Changing side chains on a minibinder against a Spirochaetota acylneuraminate cytidylyltransferase

The binder covered a surface of helices, neighboring strands and loops on acylneuraminate cytidylyltransferase from an unclassified Spirochaetota bacterium. All structures were modelled, and every effect on binding came from a calculated interface score rather than an experiment.

Target sequence: MKPTVTAIIQARMNSTRLPGKAMMDLAGKPMLRHVFERVLAVAGVDRAVLATCDSGENVKIIDLARSMGIPVFIGSEDNVLERFHRAAQEFGGDYILRVTGDNPFTDPGFAAKTIEIALSARADLCYLSNLPLGTGAGIIRKSALDAAYLHSDEPYQFEHVSPYIKEHPEIFKIITREIELANPFTSLRLTVDTPEDYELASIIYRNLYKGAPFPFSEVVKFLEQKPGLARINARIDQRSMTHSSIRCNTA

Starting binder: MITIKDLNLSPEEEQELIKKLSKAFKLYGKGEKEEIEKLFKKFAKNHGGKVTVEDLEELFDQFYFAENQ

Folding the sequences together gives this model.
Amino acid sequence: MKPTVTAIIQARMNSTRLPGKAMMDLAGKPMLRHVFERVLAVAGVDRAVLATCDSGENVKIIDLARSMGIPVFIGSEDNVLERFHRAAQEFGGDYILRVTGDNPFTDPGFAAKTIEIALSARADLCYLSNLPLGTGAGIIRKSALDAAYLHSDEPYQFEHVSPYIKEHPEIFKIITREIELANPFTSLRLTVDTPEDYELASIIYRNLYKGAPFPFSEVVKFLEQKPGLARINARIDQRSMTHSSIRCNTA
Amino acid sequence: MITIKDLNLSPEEEQELIKKLSKAFKLYGKGEKEEIEKLFKKFAKNHGGKVTVEDLEELFDQFYFAENQ
């Protein structure tokens, strides 16, 4: 029997920089609905689960998930690793595809490729590298997620899920696969955390969304024809040591 | 994209590198970028010719920010 893959989508309504962003409109549907549709389109995902926390603000995203037949796990607000571990325990899966609800450009093709590589190689952690922010999704073997939960003891490990695994390459098989893209598109920011991010996402979705997920290749083609659009959110700092690079500091 | 294996370090040197990346991330969370630079410069100097500060910065980003979430 082949290994099963559960996609766990983390989302909540509380956002300091863009309150209520999960339910904000993109081309006639809430942003989180687009994330759900993209995850459900990934070849190799056997089920999707919304992982959120117990807050009255989250009723809308819980109702949305349930209306689409997506089960909901309610867990820790502050310990993301614990929330993922407990969701995986309840809903199962040999591998956990990690998705965040603020990535409406999560690419089903990239995610499917990540799944294929991880299952073929029996990786404990797998992700594609050199992708525009907000287009990829990493996959974690459930046994590695369990070990991370049991052995992590630092706040950054709780927040980021995978650091314990990355910090123990003597225990875990970690595979990264670099994706060959044109250089200017590796610096694109396609996550939605700021009003500028939302403006860019809205323009792209209004022009490309026709009732089903469109692939990243269509986003590239569109932005090539409209070269100024990528600058809308180009000033938003990425969390990285290299975020002061030319790609992160220009507008 | 550079990986730890591209550096041709011994297993002991790799463990030291991973510990330094973890320490750098704790410092990053505290906003102490100058201390991270000192840490990376010292590591690069102690392993001359095998790793640069730029390599360490790229590895740090890969370790803690590259899953594209």

The 69-residue binder met the target mainly through its first and third helices and its C-terminal tail. Each variant was built on and compared with the best so far, called the working design. Changes always refer to the binder.

Tyr64→Lys replaced a third-helix ring that rested on target Pro163 and hydrogen-bonded to Glu167. Predicted affinity was far lower, and the change was dropped. The complex could not be modelled reliably, but a flexible lysine was presumably a poor substitute for a ring against proline.

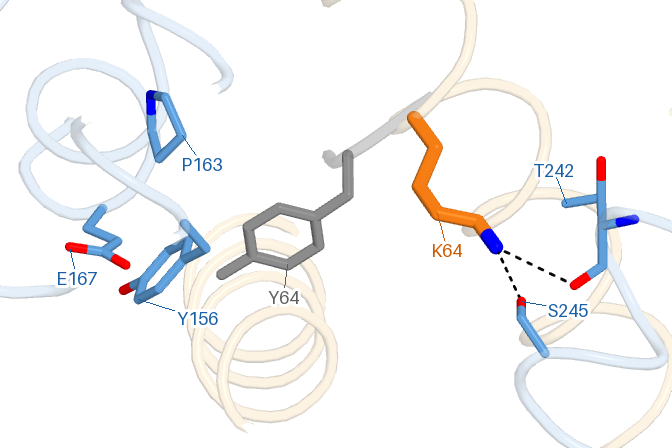
Tyr64→Lys near target Pro163 and Glu167, with the old side chain gray, the new one orange and target residues blue. These views use one predicted model apiece and draw its polar contacts as dashes; a bond that most other predictions lack is treated as absent in the text.

In Lys33→Asp + Glu67→Asp, the second-helix lysine had no lasting contact, while the tail glutamate engaged target Tyr127, Ser162 and Lys166. The pair was far superior by the score and became the working design. The binder repositioned, and Asp33 formed a salt bridge with target Arg247, where lysine would have met a like charge. Asp67 kept the glutamate's partners and added a backbone hydrogen bond to target Gly138. Either change could have driven the gain.

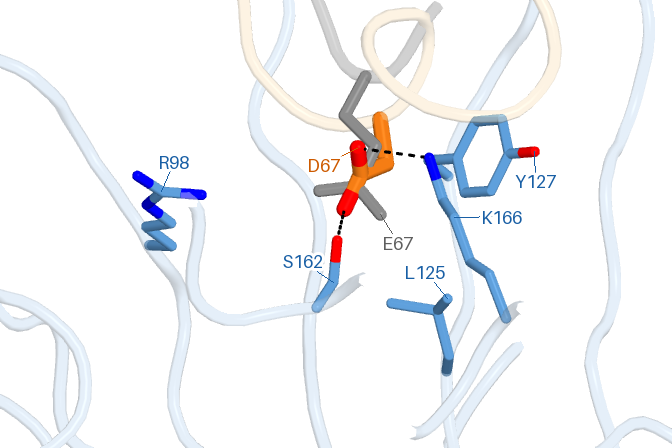
Glu67→Asp among target Tyr127, Ser162 and Lys166.

Phe65→Gly + Ala66→Gly + Asn68→Glu altered residues lying against target His160 and Ile246, Tyr127, and Arg98, respectively. This variant underperformed badly in silico and was discarded. Glu68 bonded to target Arg98 and His160, but the glycines only grazed the surface. Losing the ring and loosening the end of the third helix may have outweighed the new bonds.

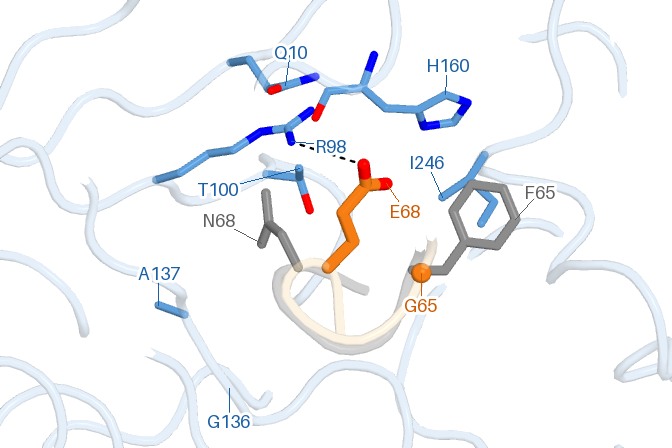
Asn68→Glu and Phe65→Gly with target Arg98, His160 and Ile246.

Met1→Arg + Phe25→Met + Ala66→Gly involved the N-terminus on target Asn130, a first-helix ring on Tyr156 and His160, and the alanine on Tyr127. The combination was computed to be favorable and was carried forward. In an adjusted pose, Met25 retained both aromatic partners, Arg1 and Gly66 made only glancing contact, and binder Gln69 gained a backbone bond to target Gly136. Flexible methionine may have fitted the rings better, though its effect was not isolated.

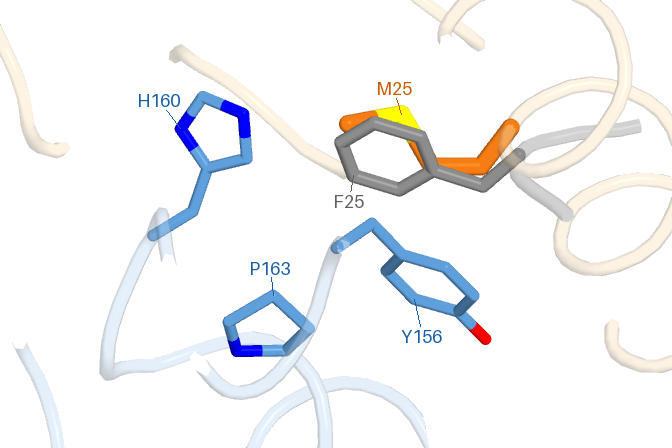
Phe25→Met beside target Tyr156 and His160.

In Gln15→Ile + Ile18→Ser + Asp33→Gln, the glutamine had brushed target Glu170, the isoleucine had covered Glu167 and Pro169, and the aspartate had no persistent partner in the current model. The result was far inferior by the score and was not kept. Ile15 and Ser18 stayed clear of the target, while Gln33 skimmed its His243. Lost nonpolar contact at position 18 was one plausible cost.

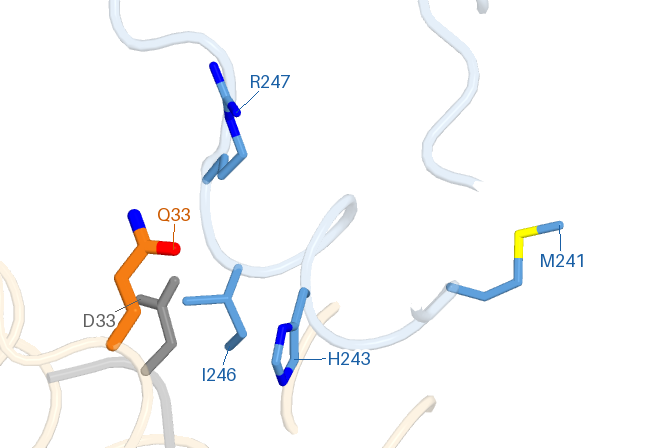
Asp33→Gln near target His243, Ile246 and Arg247.

Lys26→Pro + Asp33→Glu + Tyr64→Leu replaced a lysine that lay along target Tyr156 and paired with Glu154, the unengaged aspartate, and the tyrosine spanning Tyr156, Pro163 and Glu167. Predicted affinity fell sharply, so the working design stood. Glu33 reached target Ile246, but Leu64 kept only a backbone bond to Lys166, and the first helix lost its hold on Tyr156. Pro26, now against target Glu167, forfeited the salt bridge and probably distorted that helix.

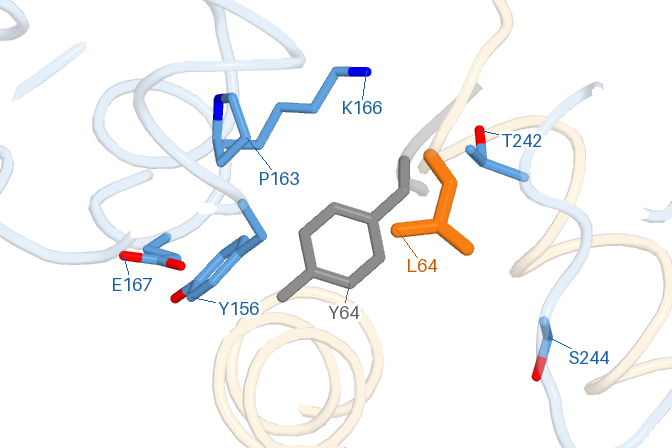
Tyr64→Leu with target Tyr156, Pro163, Lys166 and Glu167.

Arg1→Lys exchanged a residue in light contact with target Asn130 and Glu178. Predicted affinity was essentially unchanged, and arginine stayed. Lysine just reached Asn130, suggesting that this end of the chain contributed little.

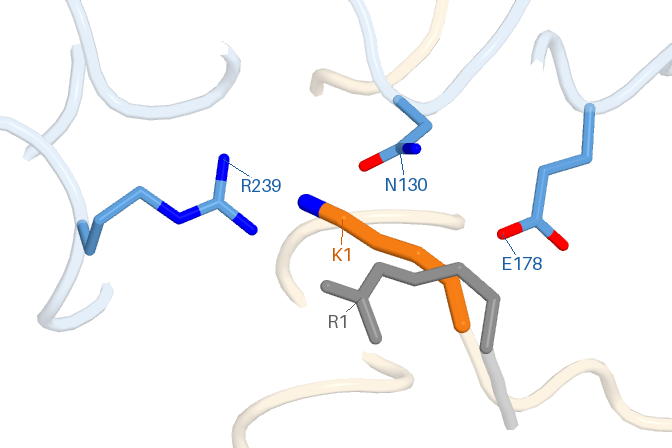
Arg1→Lys near target Asn130 and Glu178.

Met25→Phe + Asp33→Arg changed the methionine on target Tyr156 and His160 along with the free aspartate. The pair was computed to be strongly unfavorable and was rejected. The binder moved, Phe25 lost the His160 contact, and Arg33 settled against target Ser244. Repulsion from target Arg247 was a possible cause, but the ring could also have contributed.

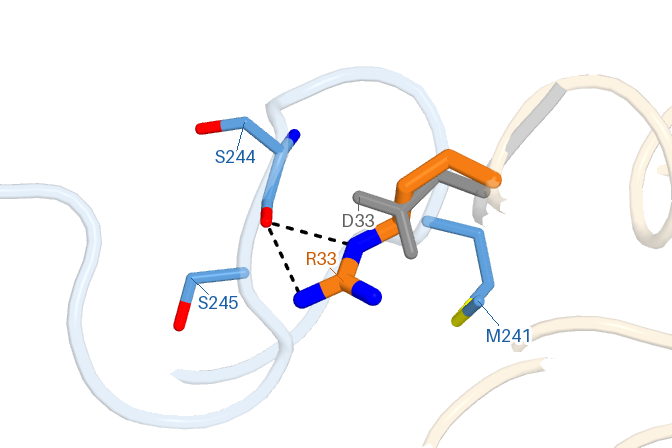
Asp33→Arg near target Met241, Ser244 and Ser245, with the old binder overlaid on the new pose.

Arg1→Leu + Gln69→Glu altered both termini, the loosely held arginine and a glutamine whose backbone bonded to target Gly136. In silico the variant roughly tied the working design, which remained. Leu1 lay against target Ser129, Asn130 and Glu178, whereas Glu69 lost the backbone bond and only approached Arg98 and Gly138. Gains and losses may have cancelled.

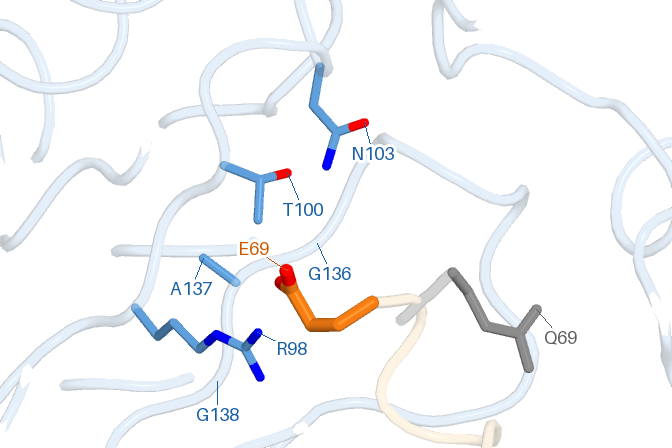
Gln69→Glu near target Arg98, Gly136 and Gly138, with the old binder overlaid on the new pose.

Gln69→Met changed only the residue bonded to target Gly136. It was neutral by the score and was not adopted. Met69 touched target Leu133 and made backbone bonds to Thr135 and Gly136, consistent with a position where side-chain identity mattered little.

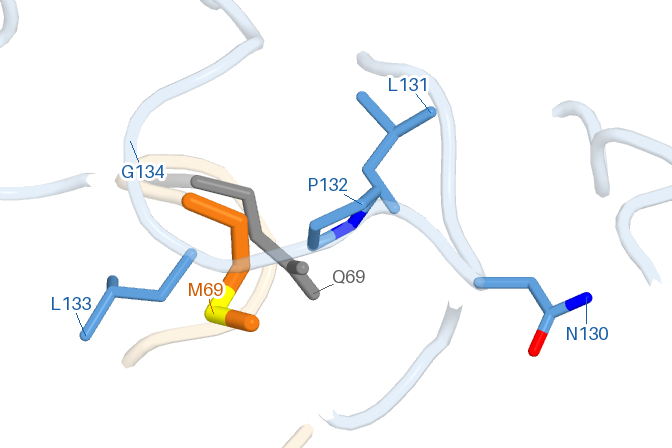
Gln69→Met beside the target loop from Asn130 to Gly134.

Gly31→Ala + Glu32→Val + Asp61→Thr affected two loop residues and one in the third helix, none in regular contact with the target. The variant underperformed in silico and was set aside. The replacements made no lasting contacts either, so the interface offered no explanation. Strain in the binder's loop was one possibility.

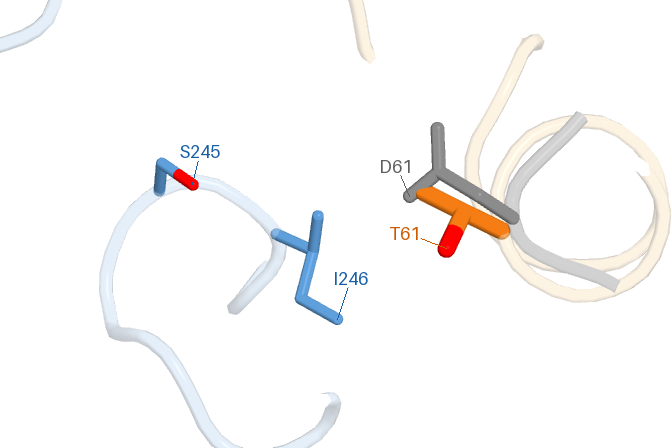
Asp61→Thr near target Ser245 and Ile246.

Asn68→Glu, this time alone, replaced a tail residue that grazed target Arg98 and Leu133. Predicted affinity was higher, and this became the working design. The longer, charged side chain formed a salt bridge with Arg98 and a hydrogen bond with target His160, the likely sources of the gain. Since Glu68 and Gly66 had now both appeared in improved designs, Phe65→Gly became the main suspect in their earlier joint loss.

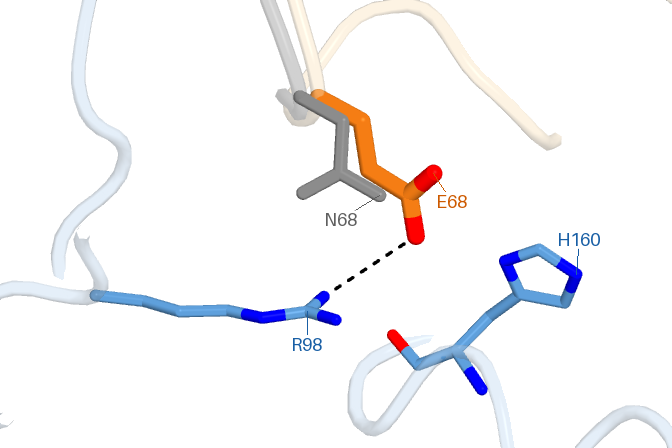
Asn68→Glu with target Arg98 and His160.

Ile36→Val shortened a second-helix residue that had no consistent target partner. It was inferior by the score, and isoleucine was retained. Val36 touched target Met241, but binder Ser22 lost its bond to Tyr156 and binder Ile18 left Glu167. The smaller side chain may have disturbed how the binder's helices sat together.

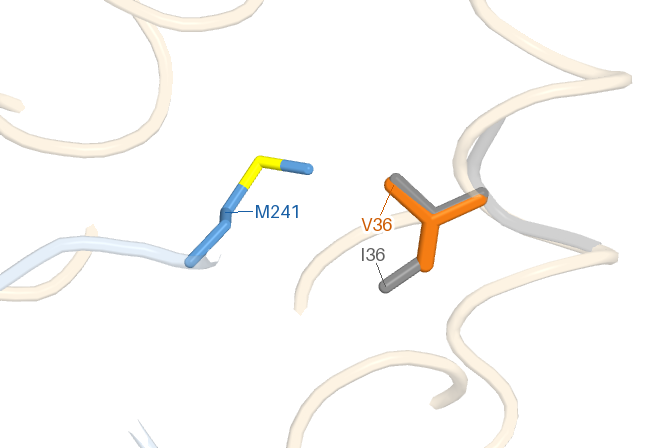
Ile36→Val near target Met241, with the old binder overlaid on the new pose.

Asp6→Gln + Glu57→Ile + Asp61→Phe + Gln62→Glu replaced three acidic residues without stable target contacts and a glutamine that brushed target Tyr127. The variant outperformed the working design in silico and took its place. Gln6 stayed unengaged, Glu62 hydrogen-bonded to Tyr127, and Ile57 and Phe61 closed around target Ile246. Binder Glu37 joined them, and the backbone of binder Tyr28 bonded to target Arg247. Burying Ile246 probably helped, though no single change could be credited.

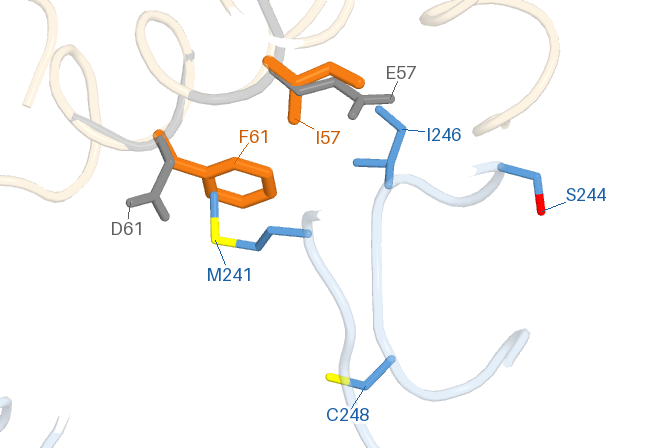
Asp61→Phe and Glu57→Ile around target Met241, Ser244 and Ile246.

Glu37→Asp + Ile57→Met + Phe61→Tyr + Phe63→Tyr changed three residues touching target Ile246 and a ring lying on Lys166 and Glu167. The set was computed to be unfavorable and was not kept. Asp37 and Met57 lost contact, Tyr61 turned to target Arg239, and Tyr63 held Lys166 but left Glu167. Even these conservative swaps dismantled the cluster around Ile246, which likely explained the drop.

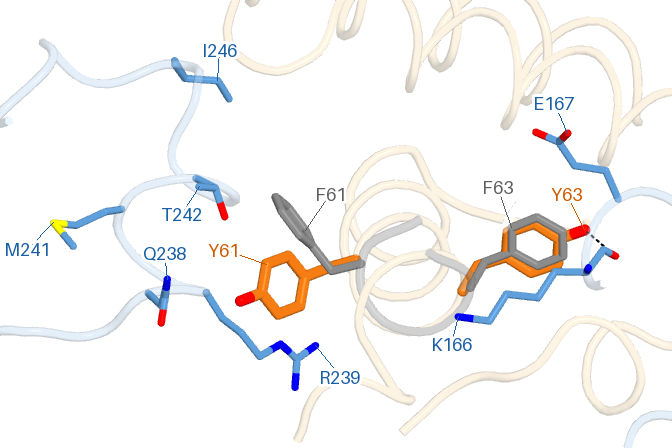
Phe63→Tyr and Phe61→Tyr with target Lys166, Glu167, Arg239 and Ile246.

The best design overall was the one completed by Asp6→Gln + Glu57→Ile + Asp61→Phe + Gln62→Glu. Its interface was modelled with confidence, and its predicted affinity was far above the starting binder's.

Final binder: RITIKQLNLSPEEEQELIKKLSKAMKLYGKGEDEEIEKLFKKFAKNHGGKVTVEDLIELFFEFYFGDEQ

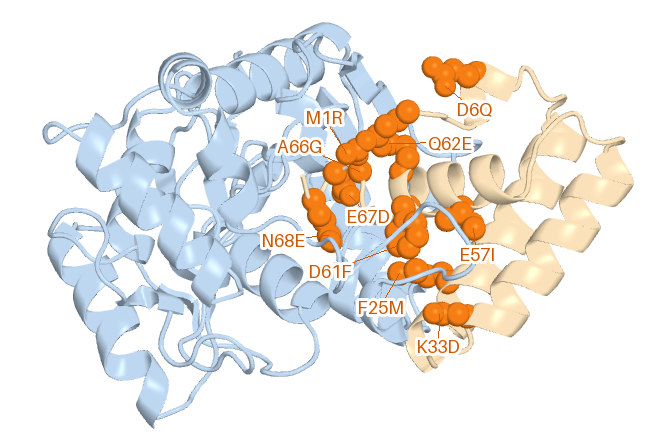
The final complex, with the target pale blue, the binder pale orange and side chains that differ from the start as orange spheres.

For this target, the predictions favored a binder with tyrosine at 64 over target Pro163 and Glu167, and acidic tail residues at 67 and 68 facing Lys166 and Arg98. Single changes supported Tyr64, Glu68 and the mostly internal Ile36. Evidence from combined changes pointed to nonpolar Ile18, Met25 and Phe65 against the target's Tyr156 to Pro169 stretch, Lys26 opposite its Glu154, Asp33 near its Arg247, and Ile57 and Phe61 around its Ile246. Both termini tolerated substitution. The predictions argued against lysine at 64 and shortening Ile36 and, less directly, against proline in the first helix, glycine at 65, positive charge at 33 and loosening the cluster on Ile246.